Our target is a MarR family winged helix-turn-helix transcriptional regulator from Alphaproteobacteria.

Here is its sequence: MNNISNRTLGTLIRHLLAHLDGDVQAAYDELGVPFRPRFYPIVQFLLANGQAGVNEIAAHIGVSQPAATQTLGEMKKLGLIAIEPGEDRRHKQVSLTDAGLSLAARLASLWQAVHTAADSLDREIGTSLSDLLGRTLEALERQSFLTRIHAACPPESENK

And here is our starting minibinder: ESPRERRRRFDRFFRNQEVFALLQLLAEAQAALDEMEASGDDDGGDEAERLRARAAYLRKRIRELFQEFWKKFLAAQ

Co-folded model of the target and the binder:
């Protein structure tokens, strides 16, 4: 009998993320840059799109709009992004500053090394963990985990 | 094609060698500027200005490549 309480999906994912983010943060600290792992997917998205709205960024990184706004505020304070009113004035538009783009250029080789290190884990374990995680996220978009929980529980019944 | 599959194709295209090469050139120019500023060497005003102009050009070119990619991405829809 496996020890289910120590090996739940959520617990394993949290432990994995703590290792990966902790070691990536250590790499940023070694370079002496004011950068956090949570900034990377935002910078990547802005490099790919030139600019983006806050809701687009939140959707891309998989967080609520308030959580995205908090991270963007931190990046703005560091001078990495600019936030401007959009044409319709209902949407704020986010873009990299020249300083943010130059920092991204400085970090590009580290990001490639991080990708290569992640690939080495896939080779060692004999399967693509990132592919499995992506397919899992797609499955959850089709049918939420809450819906799956409800399907596994007996419905409440009302006798009329 | 799902929106997530389109996003993966877009991310893969973004990592193409031309963009990465320009980012590395920008990193080199910026590192040289940082070294000159740290050393306090101000007698190389022409060299520092050439490096600033090179960095500005590289940033502009990188942004242009993103606009070109974005146009092709929209046209492929």

Every structure and binding effect I describe is computed, and none has been measured.

We begin with p.Ala27Val/p.Phe66Trp/p.Phe69Ile, which is a predicted setback for binding. In the starting binder, Ala27 on helix 2 rests against target Ala105. On helix 3, Phe66 meets target Leu47, while Phe69 has no consistent partner. The variant cannot be placed reliably on the target. Larger side chains may crowd those two contacts, but we can't separate the three changes.

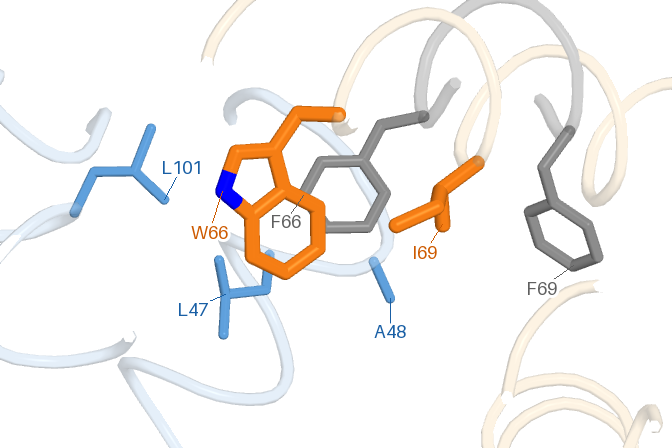
Here are p.Phe66Trp/p.Phe69Ile, overlaid on the earlier pose near target Leu47, Ala48 and Leu101, with old side chains gray, new ones orange and target residues blue. Throughout, dashed lines are the polar contacts of just the one model drawn; a bond that most other predictions lack is treated as absent in the text.

Next, p.Pro3Leu likely makes a better binder than the starting design, according to the prediction. Pro3, early in helix 1, has no lasting contact. Leucine just grazes target His60, and binder Phe10 gains packing against target Gln44. Perhaps leucine suits the helix and helps it settle. We keep it in the parent sequence, meaning the best design so far, on which each step builds.

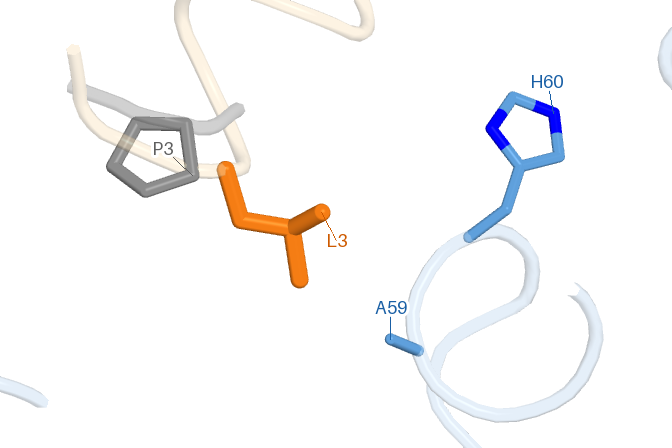
We see p.Pro3Leu near target Ala59 and His60, with the old binder laid onto the new pose.

With p.Lys72Glu, predicted affinity goes down. This reverses a charge on helix 3, yet neither side chain holds a contact with the target, and binder Phe66 even gains one with target Ala48. The contacts don't explain this loss. Lys72 stays.

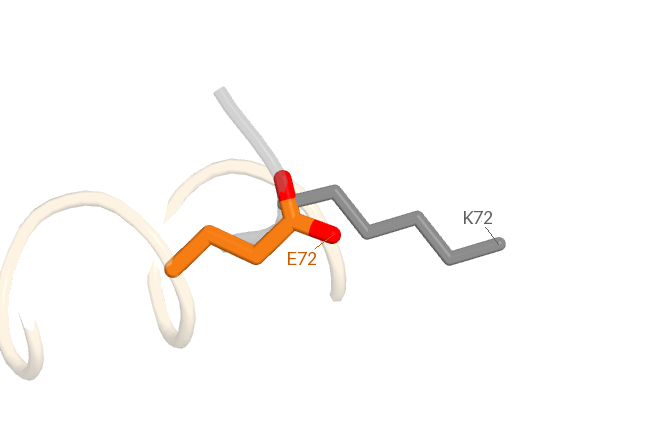
This is p.Lys72Glu, with no target residue close enough to draw.

For p.Arg15Thr/p.Ile62Tyr/p.Trp70Met, the modelled interface is likely far worse than that of the parent sequence. Beforehand, Arg15 on helix 1 skims target His115 and Asp119, while Ile62 and Trp70 on helix 3 lie against target Leu101 and Ala48, respectively. Afterward, no dependable arrangement emerges. Tyrosine may be too bulky beside Leu101, though any of the changes could contribute.

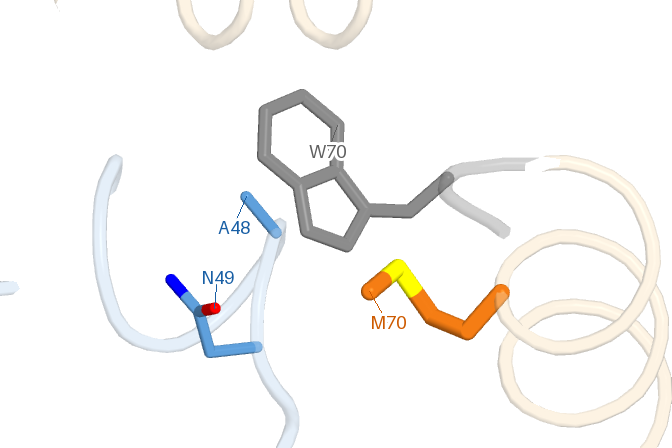
Here p.Trp70Met appears beside target Ala48 and Asn49.

If we make p.Leu3Phe/p.Leu23Trp/p.Gln67Phe, the binder is expected to hold the target much less strongly. Its Leu23, on helix 2, covers target Ala105 and Ala108. Leu3 only brushes target His60, as Gln67 on helix 3 does the target stretch from Leu47 to Gly50. With three new aromatic side chains the placement becomes uncertain, possibly because the added bulk keeps the helices from lying flush.

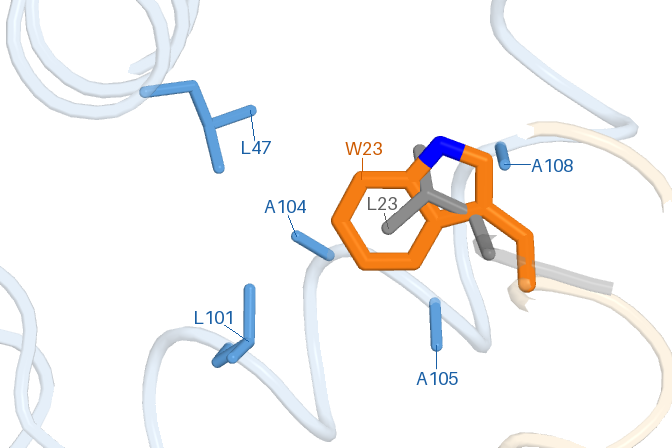
Around p.Leu23Trp are target Leu47, Leu101, Ala104, Ala105 and Ala108.

Introduced alone, p.Trp70Tyr is a neutral change for predicted binding. The tryptophan, late in helix 3, leans on target Ala48, and tyrosine reaches both Ala48 and Asn49. A smaller aromatic ring seems sufficient here, but without a clear gain we leave the parent sequence as it is.

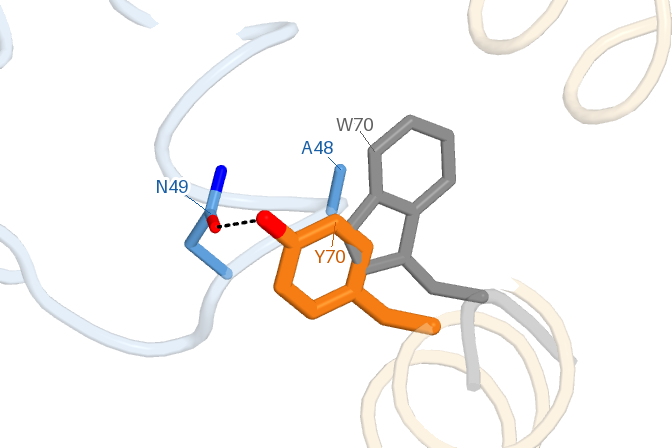
This view shows p.Trp70Tyr with target Ala48 and Asn49.

Now put p.Leu3Ser in the binder: by prediction, likely a far poorer binder than the parent sequence. A glancing contact with target His60 gives way to an equally faint one with target Glu141, and binder Ile62 loses its packing against target Leu101. Serine, like proline, favors a helix less than leucine does, so this position may act through the seating of the whole binder.

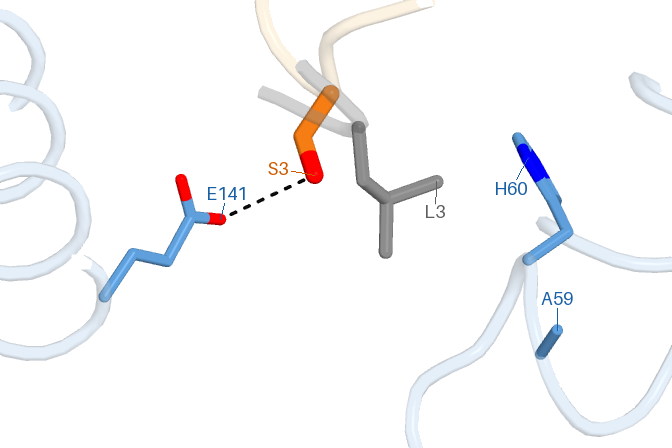
We see p.Leu3Ser with target Ala59, His60 and Glu141.

Predicted affinity for p.Arg4Ala/p.Arg15His/p.Arg59Ala drops sharply. In the parent sequence, Arg4 on helix 1 forms a salt bridge with target Glu138. Arg59 on helix 3 forms another with target Asp98, lies against Leu101 and hydrogen-bonds to Ser102. Binder Arg15 is only marginally involved. Alanine can supply neither bridge, which may be why the variant finds no convincing position.

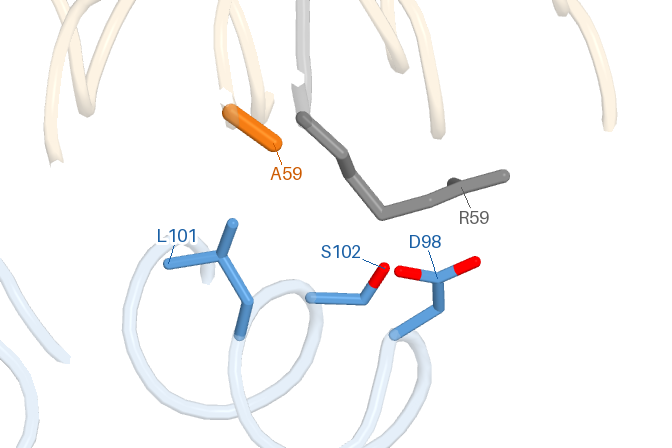
Here is p.Arg59Ala facing target Asp98, Leu101 and Ser102.

The computed interface for p.Phe14Ser is likely much worse than that of the parent sequence. Phe14 reaches from helix 1 to target Gln44 and Leu47, and with serine the complex is no longer well defined. Since this is a single change, we can infer that the patch needs nonpolar coverage that a small hydroxyl side chain cannot give.

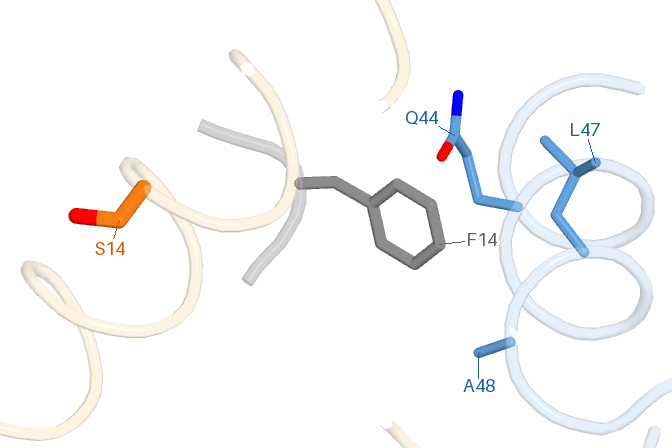
The p.Phe14Ser variant is overlaid on the earlier pose, beside target Gln44, Leu47 and Ala48.

Change the binder by p.Leu26Ile, and it is predicted to bind about as strongly. Leu26 on helix 2 touches target Leu101, Ser102 and Ala105. Isoleucine, which branches closer to the backbone, keeps only Ala105, and the binder sits differently. A similar outcome can therefore hide a different geometry. We stay with leucine.

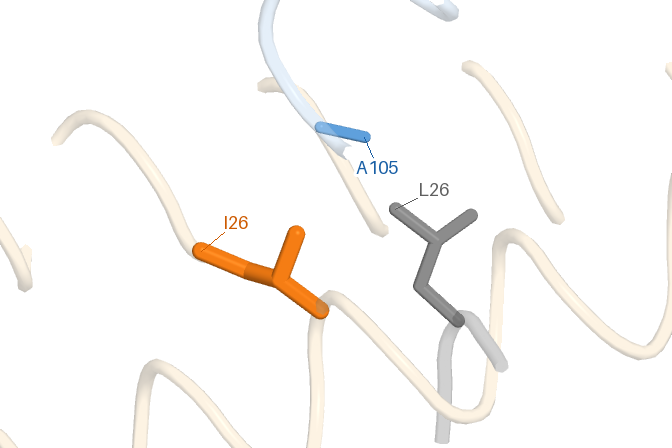
Here p.Leu26Ile sits by target Ala105, with the old binder laid onto the new pose.

Introduced together, p.Arg15Glu/p.Phe20Ile/p.Leu23Ile are a large setback for predicted binding. On helix 2, Phe20 spreads over target Ala108, Ser109 and Gln112, while Leu23 covers Ala105 and Ala108. The variant has no trustworthy placement. Isoleucines may fit this surface poorly, and binder Glu15 may be repelled by target Asp119, but this step tests neither idea alone.

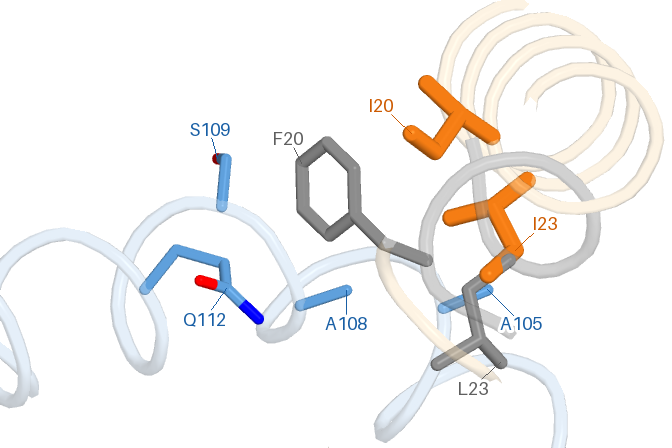
We see p.Phe20Ile/p.Leu23Ile opposite target Ala105, Ala108, Ser109 and Gln112.

Then comes p.Arg59Gln, which as modelled is likely a far poorer binder than the parent sequence. Arginine engages target Asp98, Leu101 and Ser102, whereas with glutamine we can't say where the binder sits. Glutamine can still hydrogen-bond, but it is shorter and uncharged, which points to the salt bridge with Asp98.

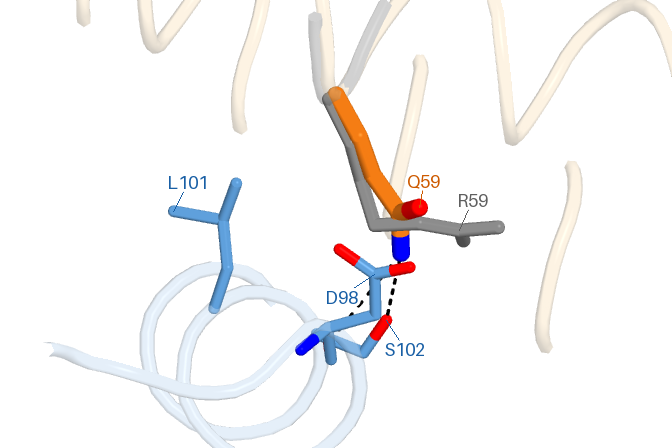
This is p.Arg59Gln beside target Asp98, Leu101 and Ser102.

For p.Phe14Tyr/p.Ile62Ala/p.Phe66Trp, predicted affinity falls a long way. Binder Phe14 and Phe66 converge on target Leu47 from different helices, and Ile62 meets target Leu101. The changes add a hydroxyl, trim a nonpolar side chain and enlarge a ring, leaving no clear bound arrangement. Together they plausibly spoil a closely fitted hydrophobic cluster.

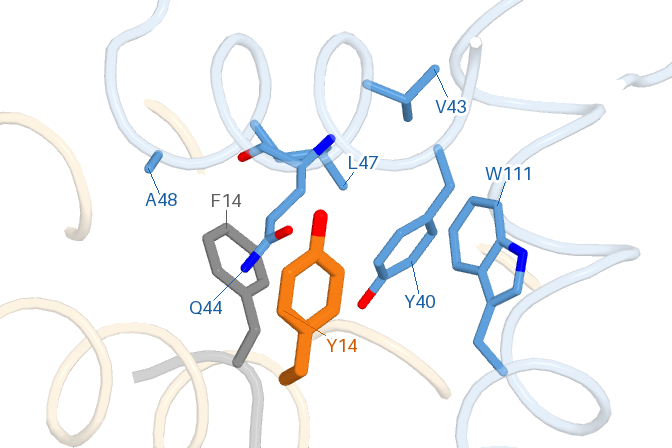
Around p.Phe14Tyr are target Tyr40, Val43, Gln44, Leu47, Ala48 and Trp111.

With p.Arg7Glu, the predicted interface is likely far worse than that of the parent sequence. Arg7 on helix 1 only grazes target His60, yet the variant lacks a reliable docking position. So light a contact hardly explains that. Possibly a negative charge is unwelcome near the backbone carbonyls at the end of that target helix.

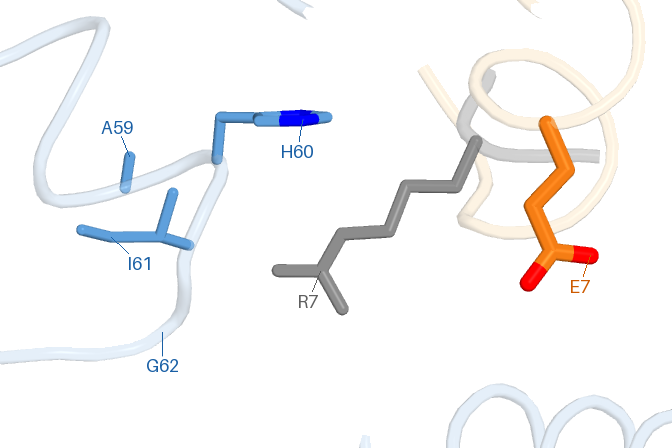
Here p.Arg7Glu appears with target Ala59, His60, Ile61 and Gly62.

If we apply p.Leu26Phe/p.Gln30Gly/p.Gln67Leu, the binder is expected to bind much more weakly. Its Leu26 nestles against target Leu101, Ser102 and Ala105, while Gln30 skims Ser102 and Gln67 skims the region around target Ala48. The new contacts are too uncertain to read. Phenylalanine could crowd the site, and glycine could loosen helix 2.

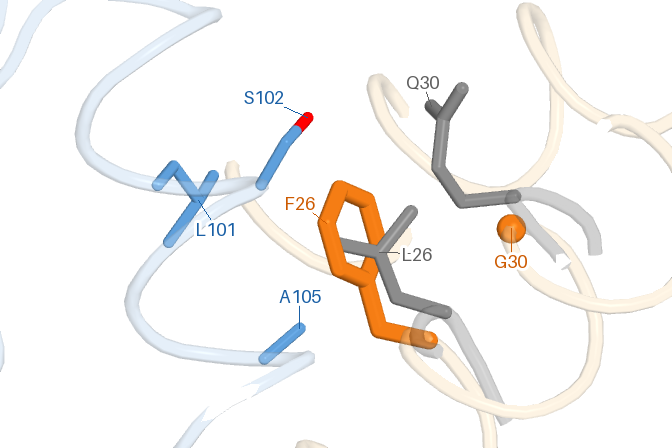
This view shows p.Leu26Phe/p.Gln30Gly with target Leu101, Ser102 and Ala105.

On its own, p.Arg63Glu is a major setback for computed binding. From helix 3, Arg63 hydrogen-bonds to the target backbone at Leu96 and Thr97, pairs with Asp98 and rests on Leu101. Glutamate cannot donate those hydrogen bonds and would face a like charge, which probably explains why no credible complex results.

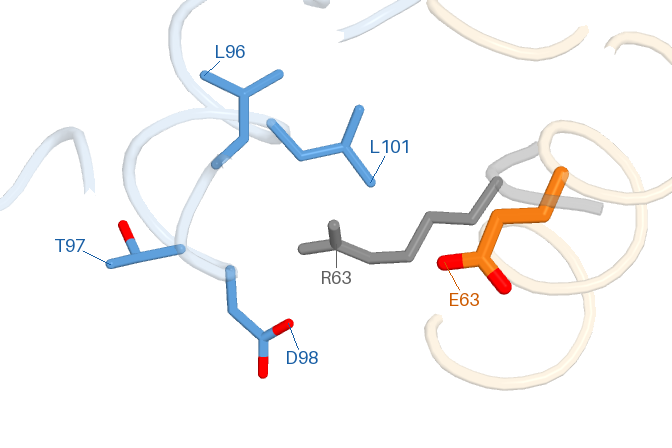
We see p.Arg63Glu with target Leu96, Thr97, Asp98 and Leu101.

Now take p.Arg4Val/p.Phe10Ile/p.Trp70Tyr: in the prediction, likely a better binder than the parent sequence. On helix 1, Val4 gives up arginine's salt bridge to target Glu138 and packs against Leu137 and Glu138. Ile10 keeps target Gln44, Phe45 and Ala48 but lets go of His60, and neighboring binder Asp11 gains a hydrogen bond to Gln44. Binder position 70 shifts from target Ala48 to Asn49, where tyrosine makes a hydrogen bond.

Tyrosine alone is neutral, so the compact helix 1 residues may be responsible, or the combination may be. All three changes join Leu3 in the parent sequence.

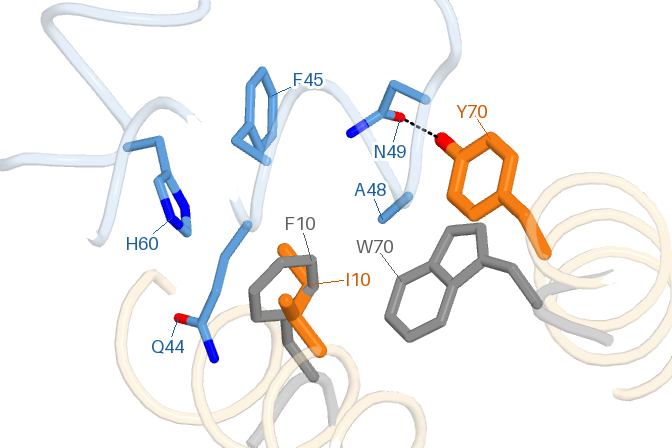
Here are p.Phe10Ile/p.Trp70Tyr with target Gln44, Phe45, Ala48, Asn49 and His60.

When p.Arg59Gln is tried on this background, predicted affinity goes down steeply. This time the contacts are readable. Glutamine still packs against target Asp98 and Leu101 and hydrogen-bonds to Ser102, but the salt bridge is gone, and binder Leu26 loses touch with Leu101. That strengthens the inference that the charge matters, and Arg59 stays.

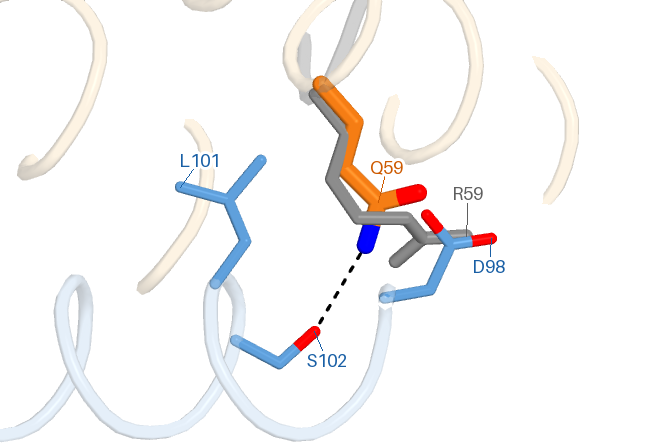
This is p.Arg59Gln in the updated binder, near target Asp98, Leu101 and Ser102.

For p.Leu23Phe, the modelled interface is likely far better than that of the parent sequence. Phenylalanine covers the same target Ala105 and Ala108, whose small side chains may leave room for a flat ring. Elsewhere, binder Phe14 reaches target Tyr40, Gln24 hydrogen-bonds to target Ser109, and Leu74 meets target Ala48, although Tyr70 loses its hydrogen bond to target Asn49. The benefit seems to spread across all three helices, and we keep the change.

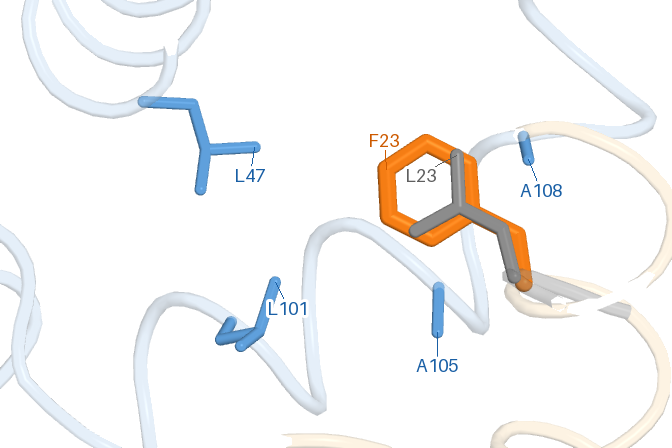
Around p.Leu23Phe are target Leu47, Leu101, Ala105 and Ala108.

Our best design, then, carries p.Pro3Leu/p.Arg4Val/p.Phe10Ile/p.Leu23Phe/p.Trp70Tyr, and its predicted binding is far better than that of the starting binder.

Here is its sequence: ESLVERRRRIDRFFRNQEVFALFQLLAEAQAALDEMEASGDDDGGDEAERLRARAAYLRKRIRELFQEFYKKFLAAQ

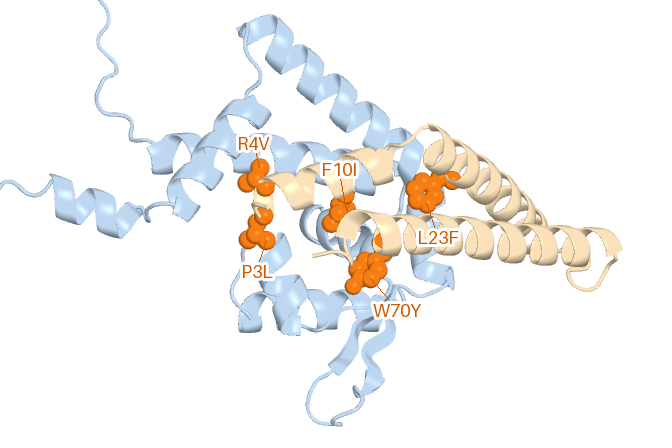
The whole final complex has the target in pale blue and the binder in pale orange, with side chains that differ from the start as orange spheres.

So what does this target want? The predictions favor a nonpolar center, with binder Phe14 and Phe66 on target Leu47, binder Leu26 and Ile62 on target Leu101, and binder Phe20 and Phe23 along the target helix bearing Ala105 and Ala108. The clearest evidence is for phenylalanine at 14 and 23. Beside that center, they favor arginines at binder positions 59 and 63, both paired with target Asp98.

Toward the edges of the binder, they favor leucine at 3 and keeping Arg7 and Lys72. They also favor compact, nonpolar Val4 and Ile10 together with Tyr70, though that support belongs to the set.

They disfavor glutamate at binder positions 7, 63 and 72, loss of the charge at 59, and serine at 3 or 14. Tryptophan at 23 or 66 deserves caution, although we see it only alongside other changes. Overall, the predictions favor closely fitted nonpolar side chains, with the two arginines left in place to meet the target's Asp98.